Mutational analysis of a nanobody designed against a Bacillus DUF3888 protein

The target is a DUF3888 domain-containing protein from Bacillus, possibly a single domain of it: MSTHGKEQLFTSERIEKIKRNIQEDYYDVTLRVLGYEGPINPPYTQIRITFRIPAGDFKNKNKVISYEAKNITSEEFKKLSEFTN

The starting nanobody, numbered sequentially rather than by an antibody scheme, is: QVQLVESGGGLVQAGGSLRLSCAASGSISSALMVGWYRQAPGKQRELVATILSLGIIEYADSVKGRFTISRDNAKNTVYLQMNSLKPEDTAVYYCRHLRVRLLKLYDYWGQGTQVTVSS

This is the structural model for those sequences.
Amino acid sequence: MSTHGKEQLFTSERIEKIKRNIQEDYYDVTLRVLGYEGPINPPYTQIRITFRIPAGDFKNKNKVISYEAKNITSEEFKKLSEFTN
Amino acid sequence: QVQLVESGGGLVQAGGSLRLSCAASGSISSALMVGWYRQAPGKQRELVATILSLGIIEYADSVKGRFTISRDNAKNTVYLQMNSLKPEDTAVYYCRHLRVRLLKLYDYWGQGTQVTVSS
């Protein structure tokens, strides 16, 4: 097994969902990102991360409220990379 | 690093109009969110209008039908057209620009511009 491409890299950011909570004054924003190593080498991953973004409270910082990752095939990676934006 | 500069605030009579501009030092086409907030004396800062990526536009109920948010990506500028102004619209108006890079959020705010609506 080659040791090349150990560096974790990300591409193809896509905003999948934005949900507004008016009562608590925040947005939940779900991004889908693809992960790979080195010069676009496996393992390939699909990552979904949800940020909670305060709408009007400057003292609160943005935070991650969920993180999900799964391995995907090279075929899935190629397909998902082609549909970003 | 993105810098935001608001302009277009001032004093206006009730029923009048103002147009606020927010010029960004970098591209806004990749922003997750651009928008306007306001803070009246003694109150918390509140959402006025936002443009989110995916084309979602939100307005506070108090400004619907009177205010219009828009953006010009070529000029890296976000606008707030404020019509039928009321004394209750008196506040400092702030521009907000939110970006995502490498799984991090970068939250930028302008310095604010005063809007005063006299009766």
């Amino acid at each position: 097994m080659s040791t090349h491409g150990k560096e974790q890299l990300f591409t193809s950011e896509r905003i999948e969902k934005i949900k507004r909570n008016i009562q608590e004054d925040y947005y939940d924003v779900t991004l889908r990102v693809l992960g790979y190593e080195g010069p676009i080498n496996p393992p390939y991953t699909q990552i979904r991360i949800t940020f909670r973004i305060p709408a009007g409270d400057f003292k609160n910082k943005n935070k991650v409220i969920s993180y999900e990752a799964k391995n995907i095939t090279s075929e899935e990676f190629k397909k998902l990379s082609e549909f970003t934006n | 690093q993105v810098q935001l500069v608001e302009s277009g605030g001032g004093l206006v009579q009730a029923g009048g109009s103002l147009r606020l501009s927010c010029a960004a030092s970098g591209s806004i086409s990749s922003a997750l969110m651009v928008g306007w907030y306001r803070q009246a004396p003694g109150k918390q800062r509140e959402l006025v209008a936002t443009i989110l990526s995916l084309g979602i536009i939100e307005y506070a109920d108090s400004v619907k039908g009177r205010f219009t948010i828009s953006r010009d990506n070529a000029k890296n500028t976000v606008y707030l057209q404020m019509n039928s102004l009321k004394p209750e619209d008196t506040a400092v108006y702030y521009c907000r620009h939110l970006r995502v890079r490498l799984l991090k959020l970068y939250d930028y705010w302008g310095q604010g511009t005063q809007v005063t609506v006299s009766s």

All structures and outcomes described here are computed, and none has been measured.

The first trial introduces L52I/S53K/L98I, and the calculation favors it over the starting design. In CDR2, I52 keeps the leucine's contacts with target I18 and Y27, while K53 lies against target I15, which the serine only grazed. In CDR3, I98 still meets target I53. Binder M33 now reaches that residue too, and binder L103 gains target I47 and I49. Broader nonpolar contact may explain the gain, though no single mutation can be credited. This variant becomes the parent, the design on which further mutations are made.

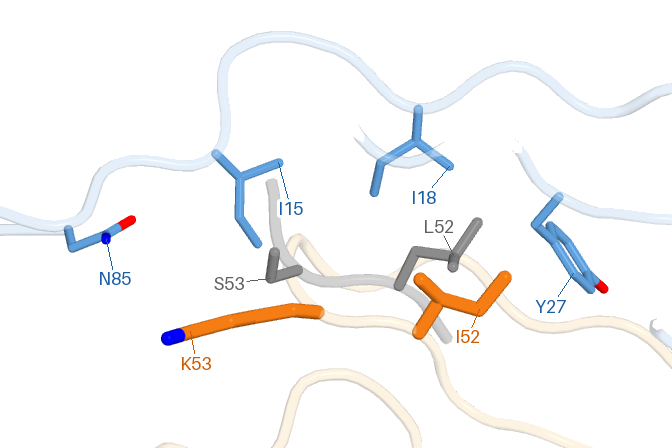
L52I/S53K beside target I15, I18, Y27 and N85, with old side chains in gray, new ones in orange and target residues in blue. In every panel, a dashed line is a polar contact in that particular model; the text goes by what most predictions agree on, which may be fewer bonds.

With K53N/R96K, the calculation shows no clear preference, and the parent stays. Asparagine touches target I15 as lysine did. In CDR3, R96 only brushed target P54, F58 and N62, and K96 makes no stable contact, so little appears to be lost.

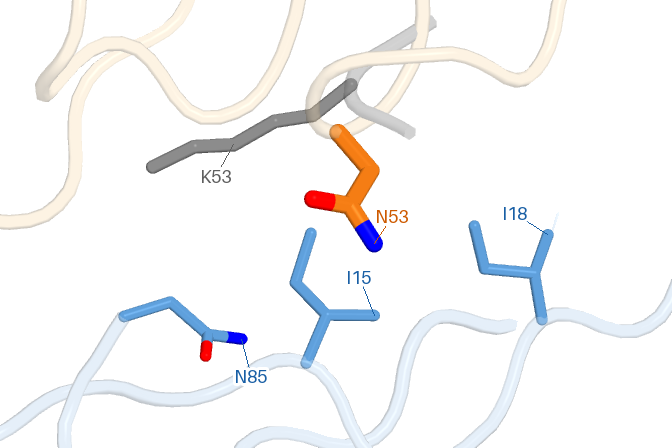
K53N with target I15, I18 and N85.

L105V is disfavored by the calculation. This CDR3 leucine spans target F51, I53 and N62, whereas the shorter valine misses target I53. Binder M33 also loses target I53, and binder L103 loses target I49, suggesting that leucine's reach helps seat the binder on these strands.

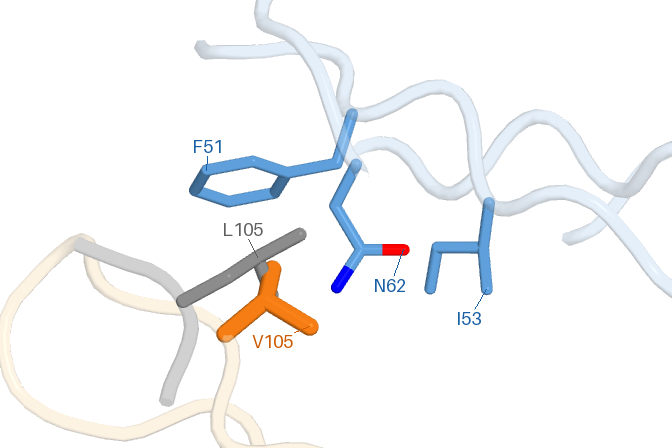
L105V with target F51, I53 and N62.

The calculation strongly disfavors V100K, also in CDR3. The valine rests against target L31 and F51, but the lysine variant cannot be placed reliably on the target. A long, charged side chain is probably costly to bury on this hydrophobic patch.

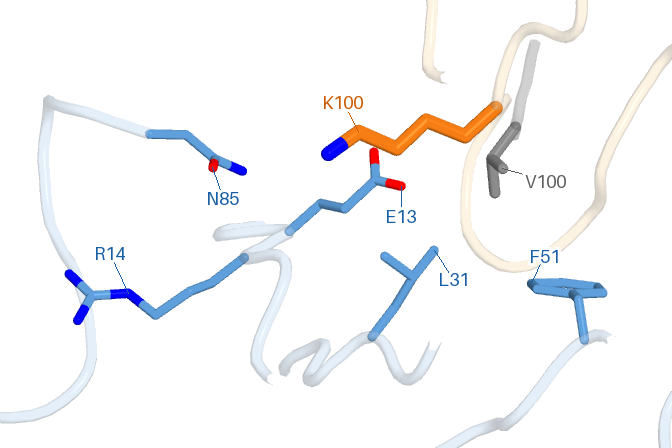
V100K laid onto the parent's pose, with target E13, R14, L31, F51 and N85.

K53I, in the fifth trial, is disfavored. Both side chains contact target I15, so the contacts do not explain the result. Since asparagine was tolerated, this CDR2 position may prefer a polar group that can face solvent.

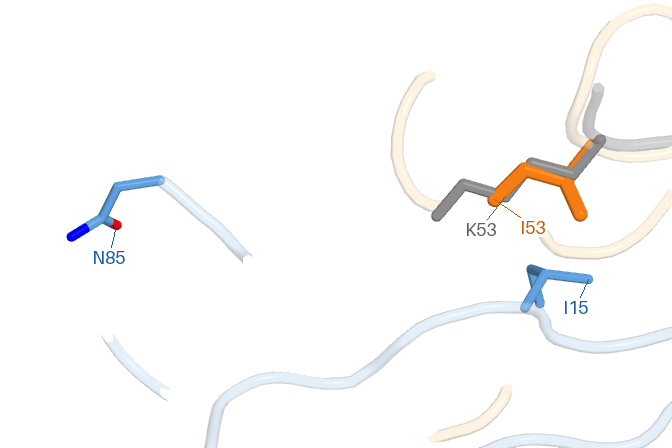
K53I with target I15 and N85.

The CDR3 pair I98T/V100G is strongly disfavored by the calculation. In the parent, I98 covers target I53 and V100 covers target L31 and F51; the variant has no dependable binding pose. Threonine adds polarity and glycine removes a side chain, so lost hydrophobic contact is a likely cause, although the two effects cannot be separated.

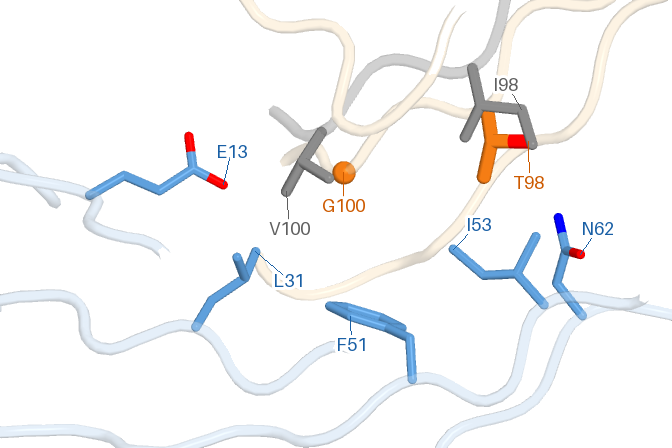
I98T/V100G with target E13, L31, F51, I53 and N62.

Next comes E58P/I98L, which the calculation disfavors. In CDR2, E58 forms a salt bridge with target R20 and a hydrogen bond to target Y27. Proline can make neither and merely leans on Y27. Because binder position 98 touches target I53 either way, the missing polar bonds are the more visible explanation, but the return to leucine may contribute.

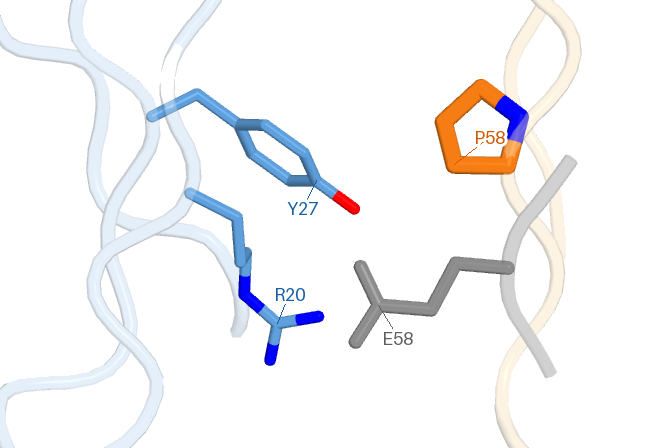
E58P with target R20 and Y27.

L102G is favored by the calculation and carried forward. The CDR3 leucine lay against target F10, while glycine instead forms a backbone hydrogen bond to target E13. Glycine allows backbone angles that other residues resist, which may let the loop turn toward the glutamate.

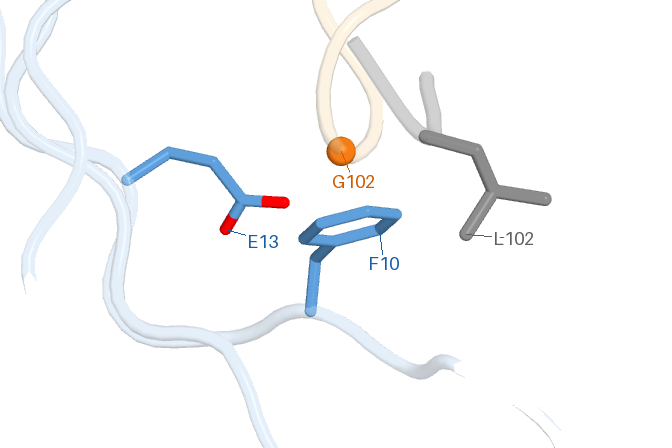
L102G with target F10 and E13.

Against this new parent, K53I/V100L is disfavored. Binder position 53 still touches target I15. Where V100 contacted target L31, the larger leucine also reaches target E13 and F51, yet the hydrogen bond from binder G102 to E13 disappears. K53I was already disfavored alone, so the effect of V100L remains uncertain.

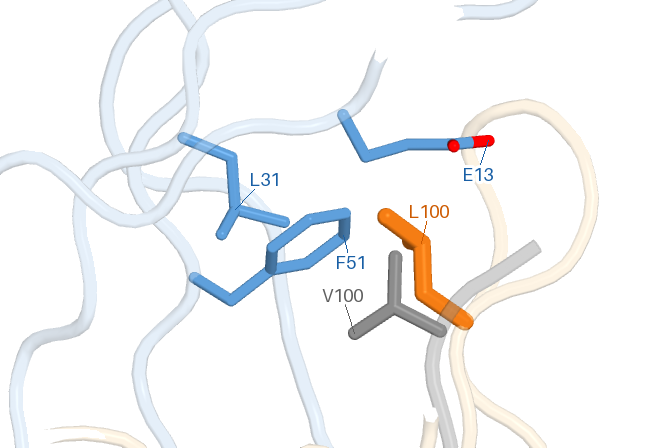
V100L with target E13, L31 and F51.

In the tenth trial, the calculation disfavors G102A/L105S. Alanine touches target F10 but lacks glycine's backbone bond to target E13. Serine keeps target F51 and hydrogen bonds to target N62, but like valine before it, it misses target I53. Elsewhere, binder V100 gains target F51 and binder E58 loses its packing against target Y27. Either mutation could account for the decline.

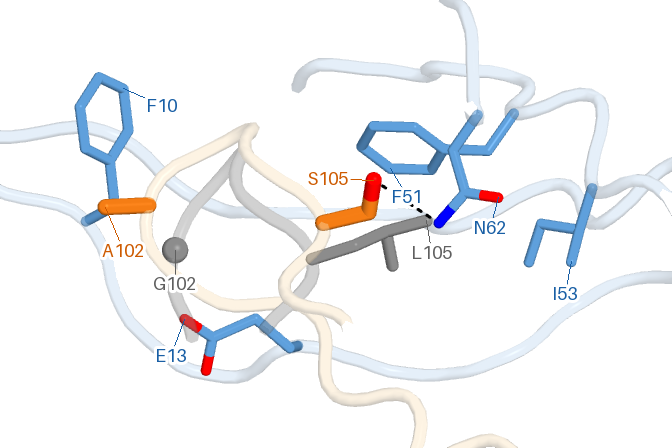
G102A/L105S with target F10, E13, F51, I53 and N62.

I52L/A103 variant I52L/L103A is favored and becomes the parent. The restored CDR2 leucine keeps target I18 and Y27. In CDR3, alanine retains target F10 but gives up target V33, I47 and I49. Binder L54 gains target K17 and binder D107 gains a hydrogen bond to target N62, while binder M33 and E58 lose packing against target I53 and Y27, respectively. These exchanges do not clearly explain the gain, but they suggest that the patch reached by L103 need not be filled.

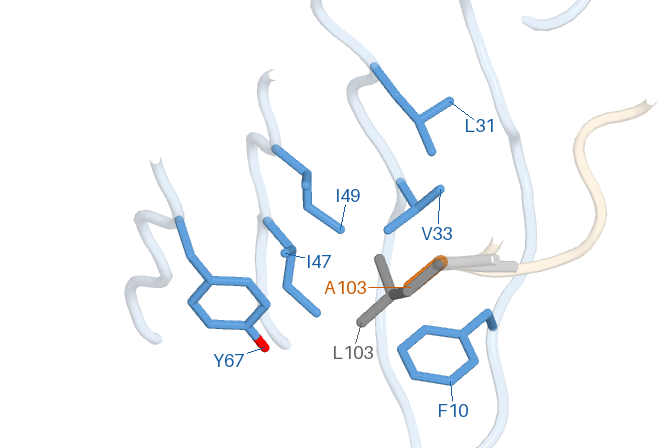
L103A with target F10, L31, V33, I47, I49 and Y67.

The calculation strongly disfavors L54Y/I56W/V100N. In CDR2, tyrosine keeps target I15 but loses K17 and I18, and tryptophan meets only target I18, as isoleucine did. N100 leaves target L31, touching F51 and hydrogen bonding to E13. Binder G102 loses its own bond to E13, A103 moves from target F10 to Y67, and L105 loses target I53. New contacts, including a salt bridge from binder K53 to target E13, evidently do not compensate. Both aromatic bulk and polarity at position 100 may be responsible.

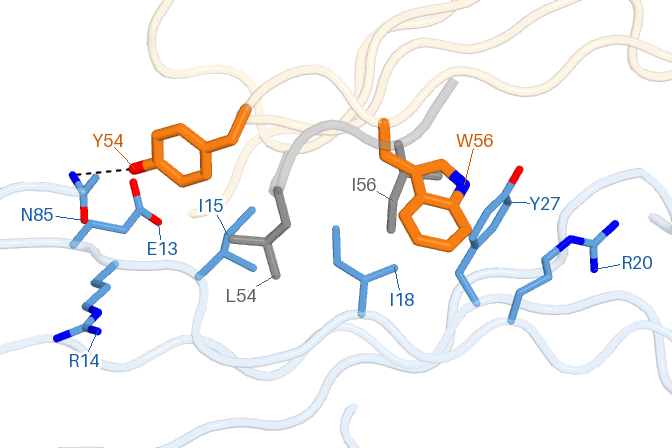
L54Y/I56W near target I15, I18, R20 and Y27, with the parent laid onto the variant's pose.

L52T/L54V/L105Y is strongly disfavored as well. T52 keeps target I18 but loses Y27, and V54 only skims target I18 where leucine covered I15, K17 and I18. Y105 retains the leucine's partners. Binder I56 loses target I18 and binder D107 its bond to target N62, despite gains elsewhere such as a hydrogen bond from binder T50 to target Y27. Thinner hydrophobic cover from CDR2 is a plausible cause, though the bulky tyrosine may share the blame.

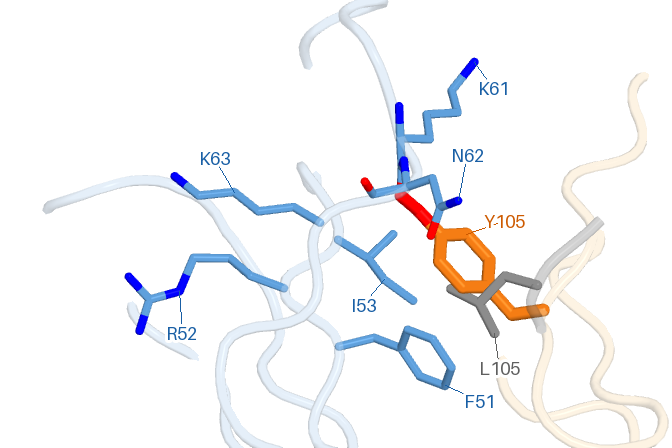
L105Y with target F51, R52, I53, K61, N62 and K63.

When L32F/L52F/G102A is introduced, the calculation strongly disfavors it. In the parent, L32 of CDR1 contacts target I15 and V29, L52 contacts target I18 and Y27, and G102 bonds to target E13. No trustworthy pose emerges for the variant, so crowding by the rings and restriction of the loop by alanine remain conjectures.

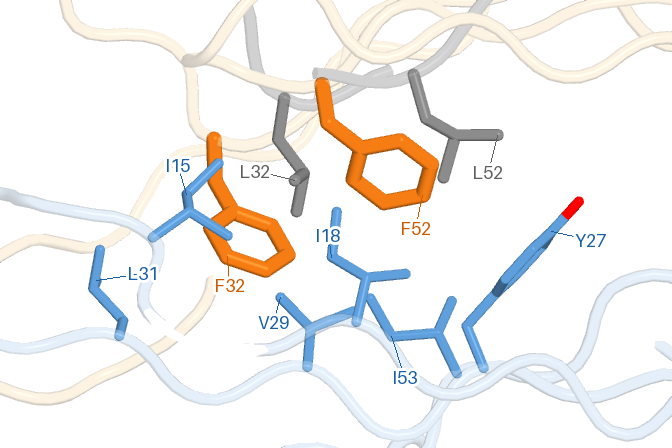
L32F/L52F with target I15, I18, Y27, V29, L31 and I53.

M33L, in CDR1, is neither favored nor disfavored, and methionine is retained. Leucine gives up the contact with target Y27 and finds no lasting replacement, and binder D107 loses its bond to target N62. Neither interaction seems decisive here.

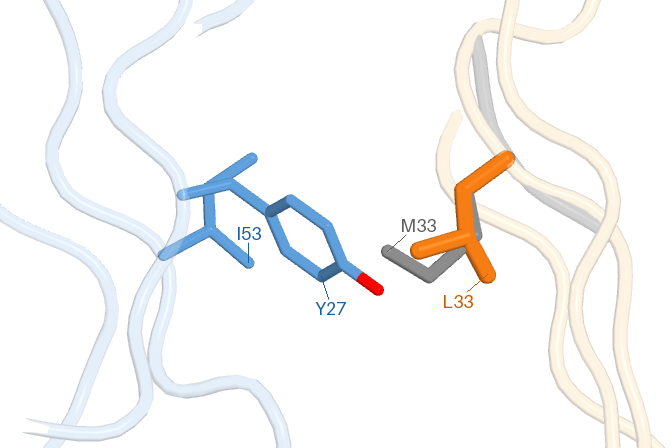
M33L with target Y27 and I53.

The CDR2 mutation T50F is strongly disfavored by the calculation. Threonine scarcely reaches target Y27, whereas phenylalanine presses against target Y27 and A55. However, binder M33, L47 and K53 lose their respective contacts with target Y27, A55 and I15. The ring probably takes up room that its neighbors need.

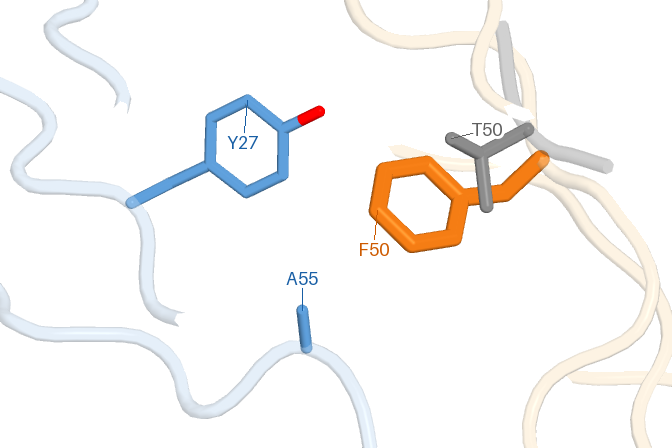
T50F with target Y27 and A55.

G102L/A103L restores the starting leucines at these CDR3 positions and is strongly disfavored. L103 regains target V33, I47 and I49, but L102 hardly touches target F10 and lacks the backbone bond to E13. Binder T50 and R96 gain hydrogen bonds, while binder L47 and L54 lose target A55 and K17, respectively. The result agrees with the earlier trials in which smaller residues were favored here.

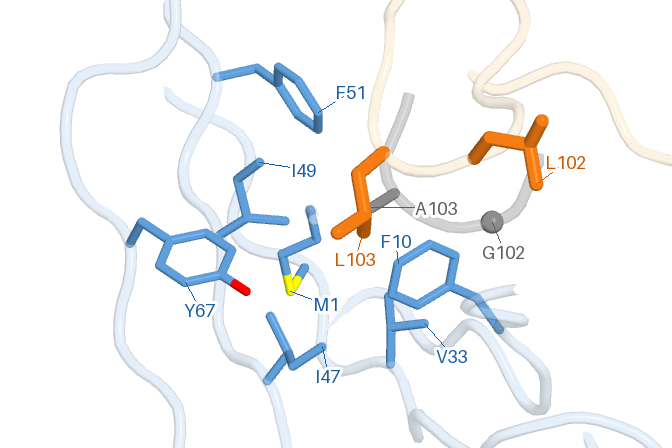
G102L/A103L near target F10, V33, I47, I49, F51 and Y67.

The calculation favors V34L/D107E, and both mutations pass into the parent. Position 34 in CDR1 has no persistent target contact before or after, so any effect is presumably indirect. In CDR3, the longer glutamate preserves the hydrogen bond to target N62. Binder K53 now touches target N85 and bonds to its backbone, and framework Y37 replaces binder L47 against target A55. A small shift in seating may underlie the gain, but neither mutation is tested alone.

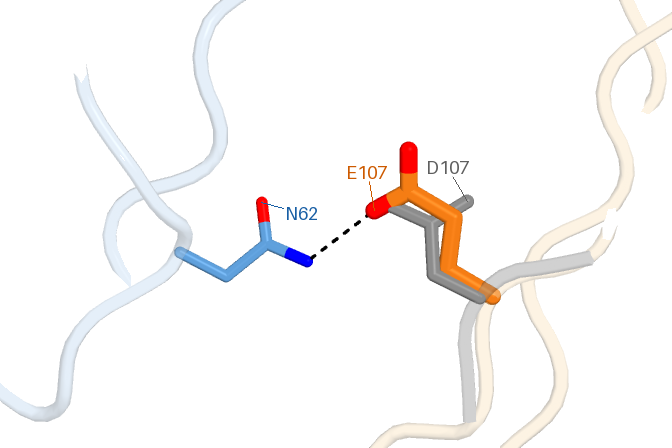
D107E with target N62.

I98F is strongly disfavored by the calculation. Phenylalanine still touches target I53, but binder Y37 and K53 lose their packing against target A55 and N85, and binder E107 loses its bond to target N62. The ring is probably too large for this site and unsettles the surrounding interface.

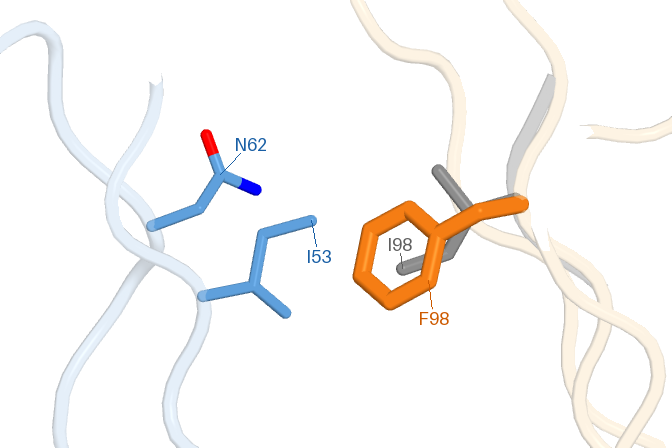
I98F with target I53 and N62.

The best design overall is therefore that of the eighteenth trial, which carries V34L/S53K/L98I/L102G/L103A/D107E. It is strongly favored over the starting nanobody, and its interface is predicted with confidence. Its sequence is: QVQLVESGGGLVQAGGSLRLSCAASGSISSALMLGWYRQAPGKQRELVATILKLGIIEYADSVKGRFTISRDNAKNTVYLQMNSLKPEDTAVYYCRHIRVRGAKLYEYWGQGTQVTVSS

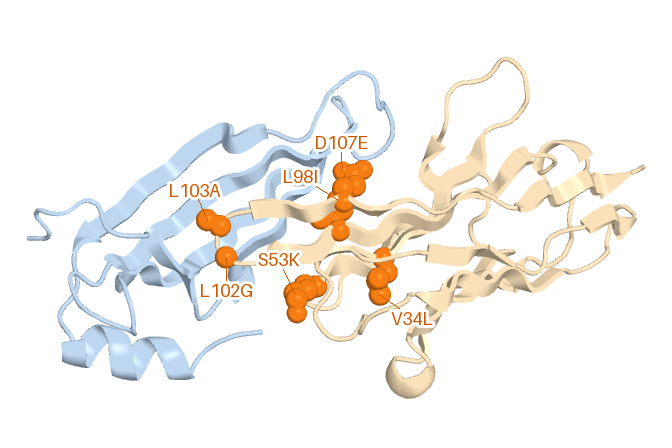
The whole final complex, with the target in pale blue, the binder in pale orange and side chains that differ from the start as orange spheres.

Against this target, the predictions favor medium-sized aliphatic side chains covering the hydrophobic strands. Binder L32, L52, L54 and I56 together cover target I15, I18, Y27 and V29, while binder I98, V100 and L105 cover target L31, F51 and I53. The nanobody's framework adds Y37, R45 and W109 around target F58, and binder Y37 and R96 hydrogen bond to the backbone of target A55 and P54, respectively.

Around this core, the favored designs have a glutamate at binder position 58 for target R20 and Y27, an acidic residue at 107 for target N62, and a polar residue such as lysine at 53. They keep binder positions 102 and 103 small, with glycine offering its backbone to target E13 and alanine touching target F10.

The single mutations indicate most clearly what to avoid in the binder: phenylalanine at 50 or 98, lysine at 100, isoleucine at 53, leucine at 102 and a shortened side chain at 105. Combined mutations also argue, less directly, against making the CDR1 and CDR2 leucines aromatic or shrinking those of CDR2. Overall, the predictions favor side chains that fit without displacing their neighbors' contacts, even when a larger residue would touch more of the target.